# A nanobody interface with a plasmid stabilization protein

The target was a plasmid stabilization protein, or possibly one domain of it, from unclassified Candidatus Peregrinibacteria.

Target sequence: MTDKIQKFFDSQDEKTKARLKKKLEDVEDNPFYGRNIKRMAGYGKNVYRLRVGDIRIIYLVNSNRSIEILDVDYRGNIY

The binder was a 122-residue nanobody, numbered here sequentially rather than by an antibody convention.

Starting sequence: QVQLVESGGGSVQAGGSLRLSCAASGSDLSGFRMGWYRQAPGKQRELVAAINHNGPTNYADFVKGRFTISRDNAKNTVYLQMNSLKPEDTAVYYCKASDSTFRLFFIFDNYWGQGTQVTVSS

Folding the sequences together gives this model.
């Protein structure tokens, strides 16, 4: 999964990478709530989705609010 | 390995000011995103302010310009200047450090201090 995530991120242009990084910083600050955040019921406890344009990021919030990215792809290719 | 120690808490009357400090040891924090959070009894821990390694900040809406986060990388220390304090600001304040650089594993490890009590009386 980390290889897929790394390849997906590396394939984005610099503007998109900067946008993704900014939105992930917002998740680091507050992982549970936001206009672009949805809890993913049915995927397990504390799994959330972040929406960045057409990109969807699935992440887990661990104890101590640590964030683990589980998956990333375009909408329709993920879930 | 990373240890964070908060200081500067205490009791103050409404309208007063406090300056919180978070000193780090065990690693250089210059590349980390730093944050202050607070937790009142019976409530969830909430963001107060965050500062990225390169300066940009994020403040909770309830701060409304009263608090300022800053960092001094030479001293490996992060500060929260708290002005115009209100009784509602009474809480334990926690320092958090997380690696803000994009890493291969896409895991954002968090380190927390033990907290410092801030009490604001009316």
């Amino acid at each position: 999964m980390t290889d897929k995530i790394q390849k997906f991120f590396d394939s984005q242009d610099e503007k998109t990478k900067a946008r993704l990084k900014k939105k992930l910083e917002d998740v680091e600050d507050n992982p549970f709530y936001g206009r672009n955040i949805k809890r993913m019921a049915g995927y397990g406890k504390n799994v959330y989705r972040l929406r960045v344009g057409d990109i969807r990021i699935i992440y887990l919030v661990n104890s101590n609010r640590s964030i683990e990215i589980l998956d990333v792809d375009y909408r329709g290719n993920i879930y | 390995q990373v240890q964070l120690v908060e200081s500067g808490g205490g009791s103050v009357q409404a309208g007063g000011s406090l300056r919180l400090s978070c000193a780090a040891s065990g690693s250089d924090l210059s590349g980390f995103r730093m944050g202050w959070y607070r937790q009142a009894p019976g409530k969830q821990r909430e963001l107060v302010a965050a500062i990225n390694h390169n300066g940009p900040t994020n403040y909770a809406d309830f701060v409304k310009g009263r608090f300022t986060i800053s960092r001094d990388n030479a001293k490996n220390t992060v500060y929260l200047q708290m002005n115009s304090l209100k009784p509602e600001d009474t809480a334990v304040y926690y320092c958090k450090a997380s690696d803000s650089t994009f890493r291969l594993f896409f895991i954002f490890d968090n380190y927390w201090g033990q907290g410092t009590q801030v009490t604001v009386s009316s």

The site on the target comprised helical residues (T2, I5, Q6, F9, K21, L24, E25, E28 and D29), the loop residue N64 and a strand running from R65 to I69. All structures and binding outcomes described here were computational predictions, not measurements. Each round applied substitutions to the incumbent, the best design at that point.

## The binding loops

The starting design had no reliable placement on the target, so its contacts could not be assigned. Round 1 introduced D99R and F106L into CDR3, the third binding loop. Computationally, this variant bound less favorably than the incumbent, and it too lacked a dependable pose.

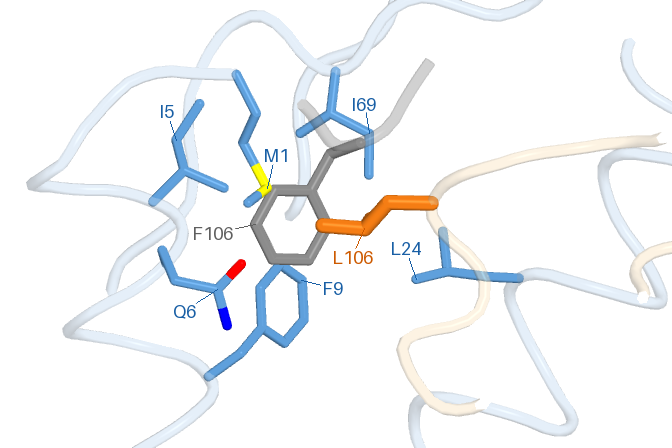
F106L near target I5, Q6, F9 and I69, with the old side chain gray, the new one orange and target residues blue. Only one of the repeated predictions is pictured each time, with dashes for its possible hydrogen bonds; only those that persist from model to model count as bonds in the text.

Round 2 concerned F108H and N110E, also in CDR3. The pair was predicted to hurt binding, and no trustworthy contacts emerged to explain why.

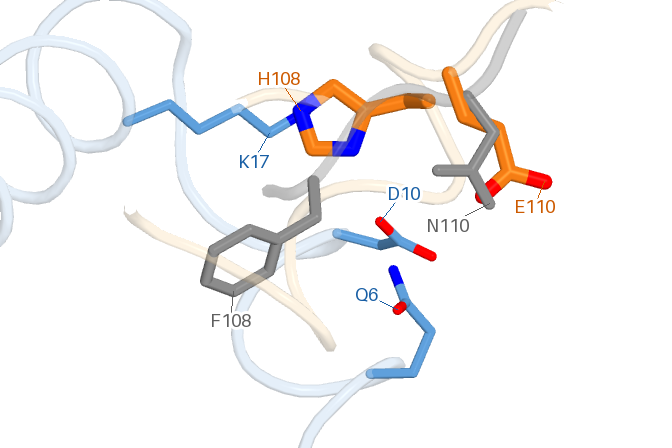
F108H and N110E near target Q6, D10 and K17, with the old binder laid onto the new pose.

In round 3, L104R exchanged a hydrophobic CDR3 side chain for a cationic one. With it, the modelled association seemed to deteriorate, and the placement remained uncertain.

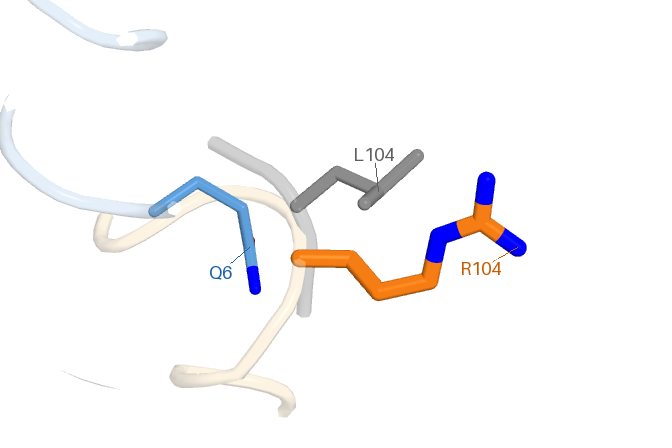
L104R beside target Q6.

Round 4 removed a positive charge from CDR1 through R33N. Following this substitution, the binder was expected to bind less tightly, again without a settled orientation.

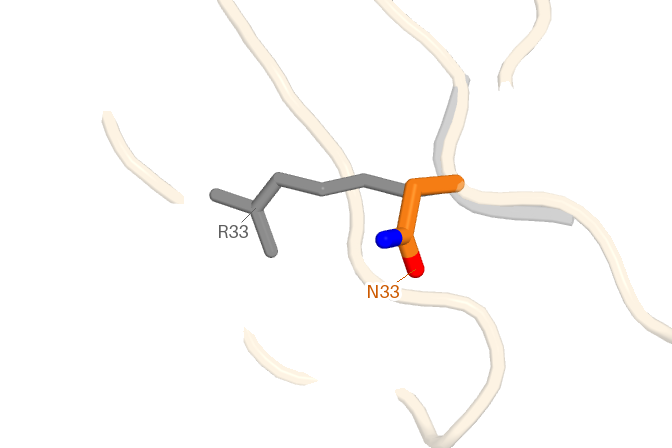
R33N, with the old binder laid onto the new pose and no target residue close enough to draw.

Round 5 placed an acid in CDR3 with S98D. The computed result was weaker binding, for which the unresolved pose offered no explanation.

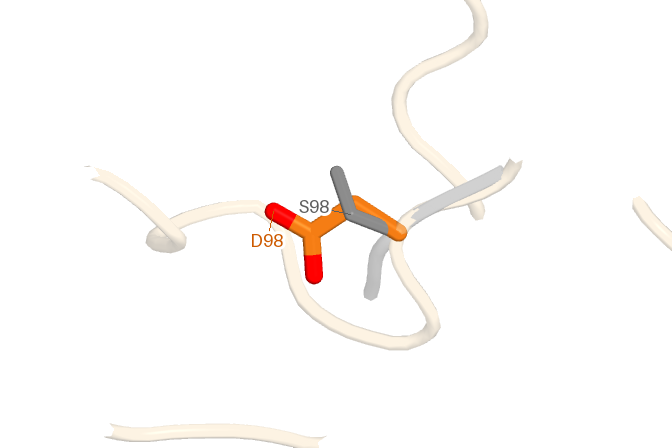
S98D, with the old binder superimposed on the new pose and no target residue within drawing range.

Round 6 combined N52Q in CDR2 with F108M in CDR3. When both were applied, predicted binding went down, and the interface stayed undefined.

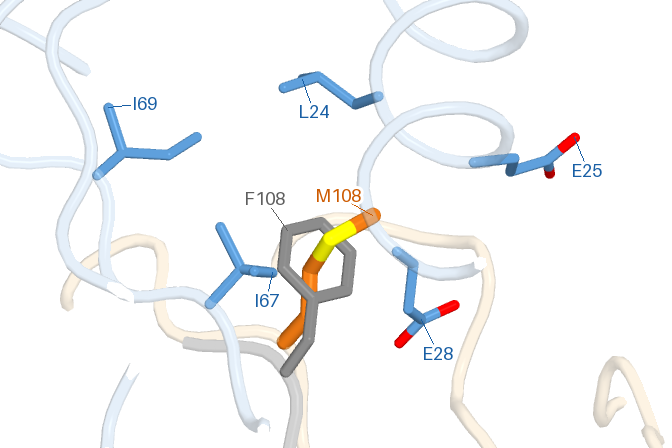
F108M among target L24, E25, E28, I67 and I69.

Round 7 altered two CDR3 aromatics through F102V and F106Y. Computationally, the variant compared unfavorably with the incumbent, still the starting design, and could not be placed reliably.

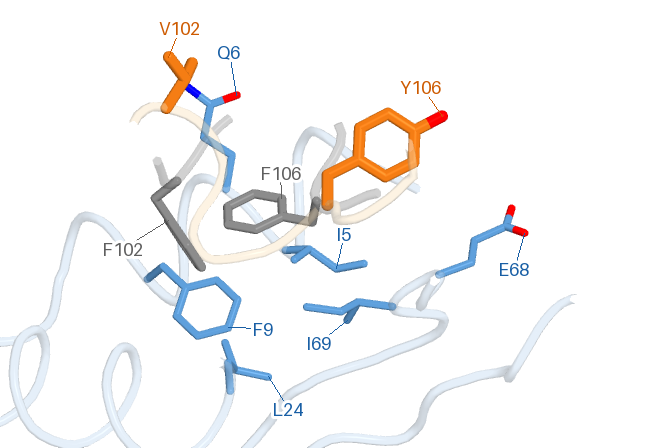
F106Y and F102V near target I5, Q6, F9, L24, E68 and I69.

## CDR3 and the target strand

Round 8 concerned F105G and N110A, which shortened two CDR3 side chains of unknown contacts. The pair was predicted to help binding and was carried forward. A credible pose appeared, in which the backbone of binder A110 hydrogen-bonded to target N64 and S66, while binder G105 made no persistent contact. Reduced bulk or glycine's flexibility may have let the loop settle against the strand, although neither substitution was tested alone.

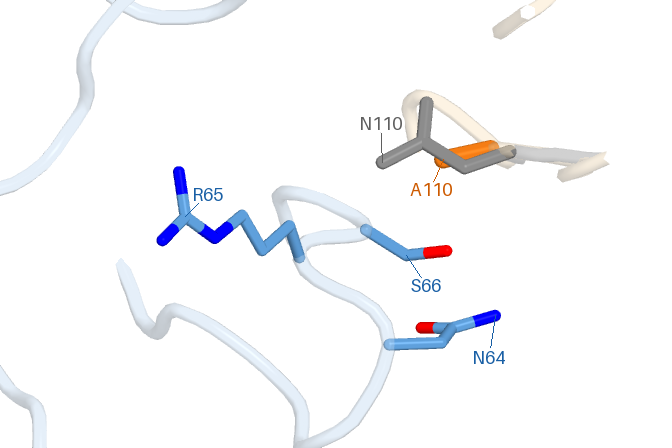
N110A beside target N64, R65 and S66.

Round 9 introduced F108I. The phenylalanine had rested against target E28, I67 and I69, with a main-chain hydrogen bond to I67. With isoleucine, the modelled association seemed to improve, and this design became the incumbent. Binder I108 retained the hydrogen bond and the packing against E28 and I67, but no longer reached I69. Since β-branched residues favor extended backbones, isoleucine may have supported strand pairing better despite its smaller reach.

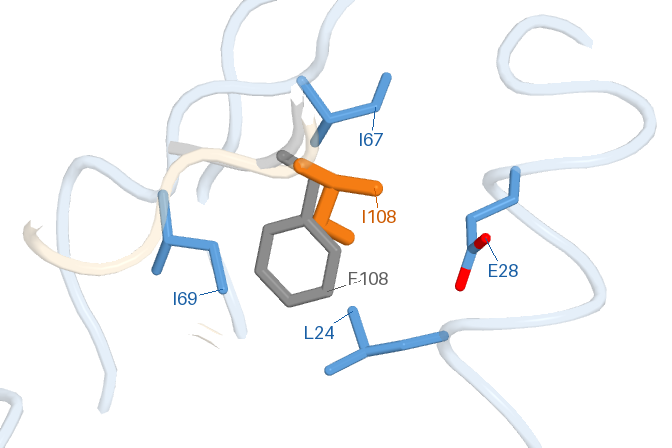
F108I among target L24, E28, I67 and I69.

Round 10 paired F106S with A110K. Binder F106 had lain against target I5, Q6, F9 and I69 and shared a backbone hydrogen bond with I69, while binder A110 bonded to target N64 and S66. Following these substitutions, the binder was expected to bind far less tightly, and its pose became unreliable. Losing the ring from a largely hydrophobic patch was a plausible cause, but the long, charged lysine could also have contributed.

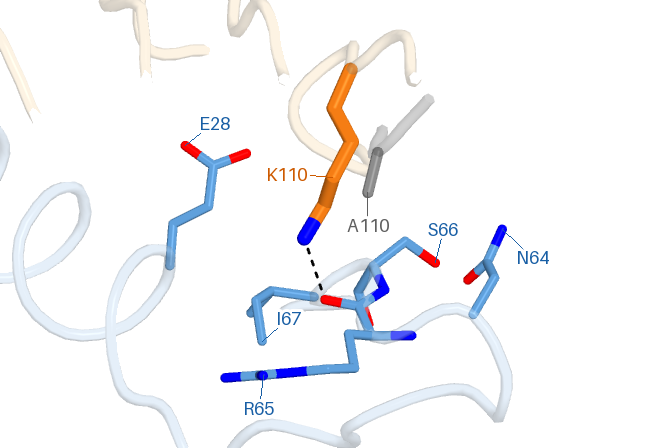
A110K near target E28, N64, R65, S66 and I67.

Round 11 tested I108A, truncating the side chain that touched target E28 and I67. The computed result was much weaker binding. Alanine kept the backbone bond and the E28 contact but lost the packing against I67. Elsewhere, binder F106 and W112 lost their packing against target Q6 and R65, respectively, while binder F102 reached target K21. Backbone pairing apparently needed the support of a larger hydrophobic side chain.

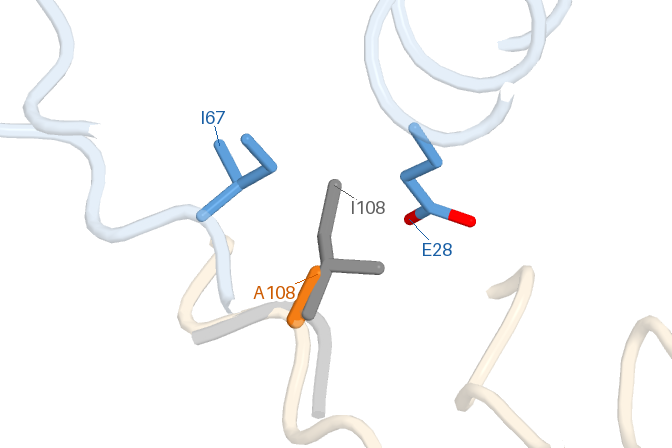
I108A beside target E28 and I67.

## The loops and the target helices

Round 12 combined N58Q in CDR2 with S98G in CDR3. The asparagine had hydrogen-bonded to target D29 and the serine to target E28. When both were replaced, predicted binding fell sharply, and no dependable pose remained. Glycine lacks the hydroxyl and glutamine holds its amide farther out, so either could have broken a bond to these acids.

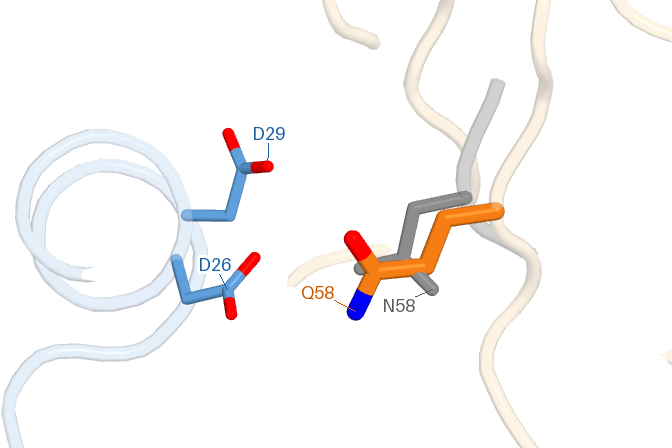
N58Q near target D26 and D29.

Round 13 made the CDR2 substitution N52S, where asparagine had hydrogen-bonded to target E25. Computationally, the variant bound more favorably than the incumbent and replaced it. Serine preserved that bond, and binder framework residue Y37 gained one to the backbone of target E28. The shorter side chain may have allowed the nanobody to sit more snugly.

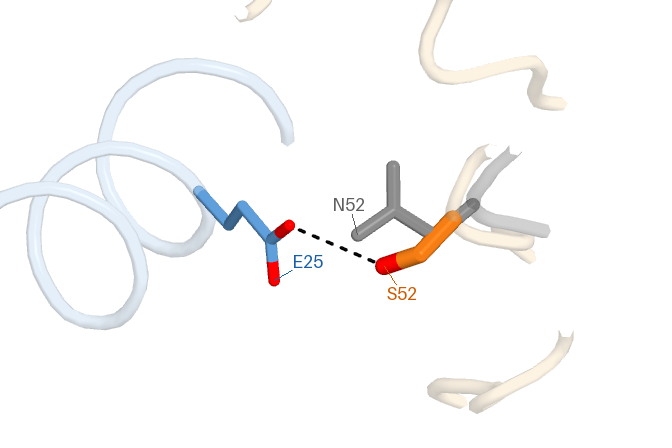
N52S beside target E25.

Round 14 concerned N58R and S100M. Binder N58 had bonded to target D29, whereas S100 in CDR3 only grazed target K21 and E28. The pair was predicted to hurt binding and was discarded. The arginine formed salt bridges with target D26 and D29, the methionine lay against target L24 and E25, and binder K96 gained packing and a salt bridge with target E28. However, E28 lost its contacts with binder R33, Y37 and I108. The longer side chains may have shifted the interface at a cost that the new salt bridges did not repay.

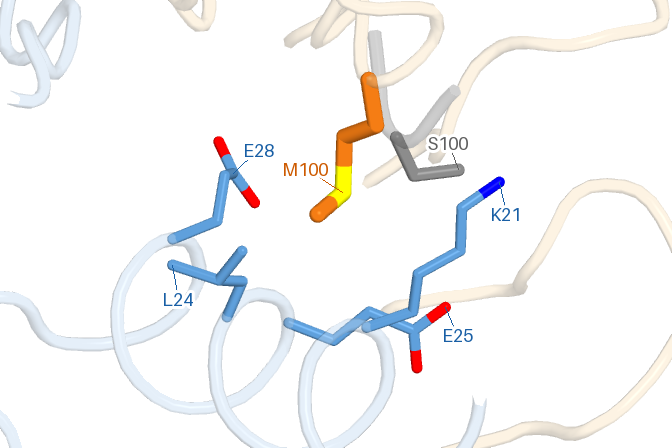
S100M among target K21, L24, E25 and E28.

Round 15 again replaced the lightly engaged serine through S100M, now alongside L104R, at a position without persistent target contact. With this pair, the modelled association seemed to improve, and both were retained. Binder M100 again met target L24 and E25, while R104 found no steady partner. Target E28 gained the salt bridge with binder K96 and lost packing from binder R33 and I108, but its bond to binder Y37 survived. Methionine's nonpolar reach was a plausible source of the gain, which would implicate N58R in the previous round, although a contribution from L104R could not be excluded.

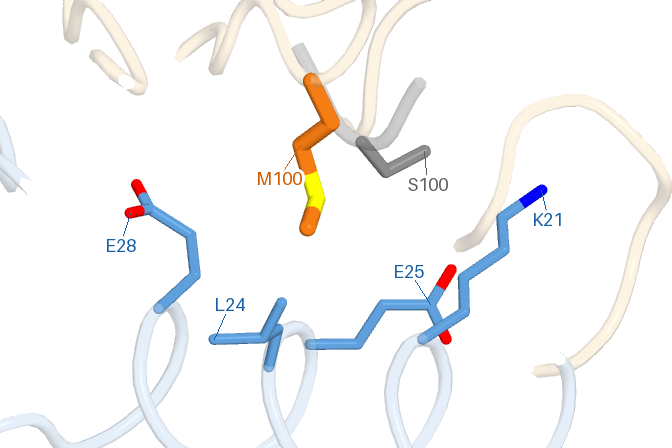
S100M with target K21, L24, E25 and E28 drawn around it.

Round 16 tested F106L alone. The ring had contacted target T2, I5, Q6, F9 and I69. Following the substitution, the binder was expected to bind less tightly. Leucine maintained the backbone bond to I69 but packed only against I5, suggesting that this patch called for the breadth of an aromatic ring as well as hydrophobicity.

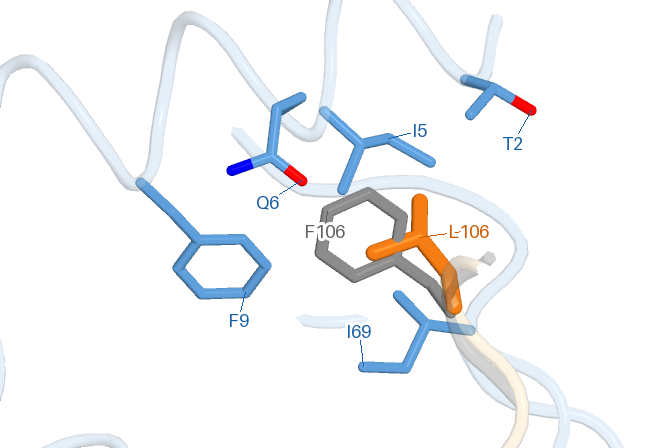
F106L among target T2, I5, Q6, F9 and I69.

Round 17 revisited S98D, with the serine now touching and hydrogen-bonding to target E28. The computed result was far weaker binding, and the binder could no longer be placed with confidence. Aspartate probably replaced a hydrogen-bond donor with a charge repelled by the glutamate.

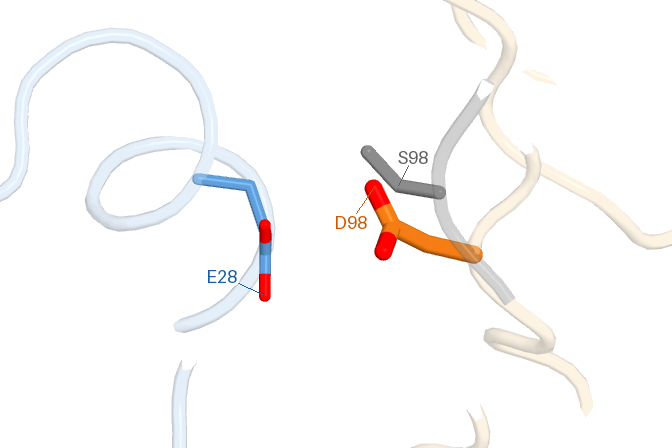
S98D beside target E28.

## The interface as a whole

The best design was that of round 15, carrying N52S, S100M, L104R, F105G, F108I and N110A. Its predicted binding was far better than that of the starting design, and its interface was modelled with moderate confidence.

Final sequence: QVQLVESGGGSVQAGGSLRLSCAASGSDLSGFRMGWYRQAPGKQRELVAAISHNGPTNYADFVKGRFTISRDNAKNTVYLQMNSLKPEDTAVYYCKASDMTFRRGFIIDAYWGQGTQVTVSS

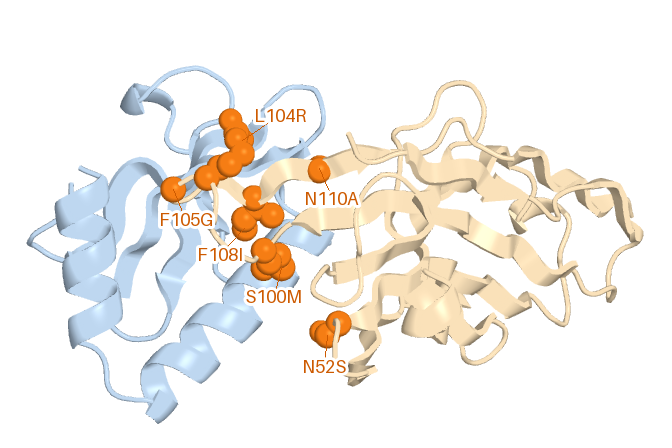
The final complex, with the target pale blue, the binder pale orange and side chains that differ from the start as orange spheres.

The predictions favored a CDR3 that paired with the target strand, using the backbones of binder positions 106, 108 and 110 to engage target I69, I67, and N64 and S66, respectively. Phenylalanine suited the broad patch at 106, and isoleucine at 108 supplied packing against target I67. Small residues at 105 and 110 were favored together, as was methionine at 100, against target L24 and E25, in company with arginine at 104. Binder F102 and I107, with framework R45 and W112, added contacts along the strand.

Opposite the acidic target residues E25, E28 and D29, the predictions favored compact hydrogen-bond donors at binder S52, N58 and S98, supported by Y37 and by salt bridges from R33 and K96. They disfavored an acid at 98, alanine at 108 and loss of the ring at 106. Arginine at 58 also warranted caution, since its extra salt bridges came with weaker predicted binding in the one combination tested.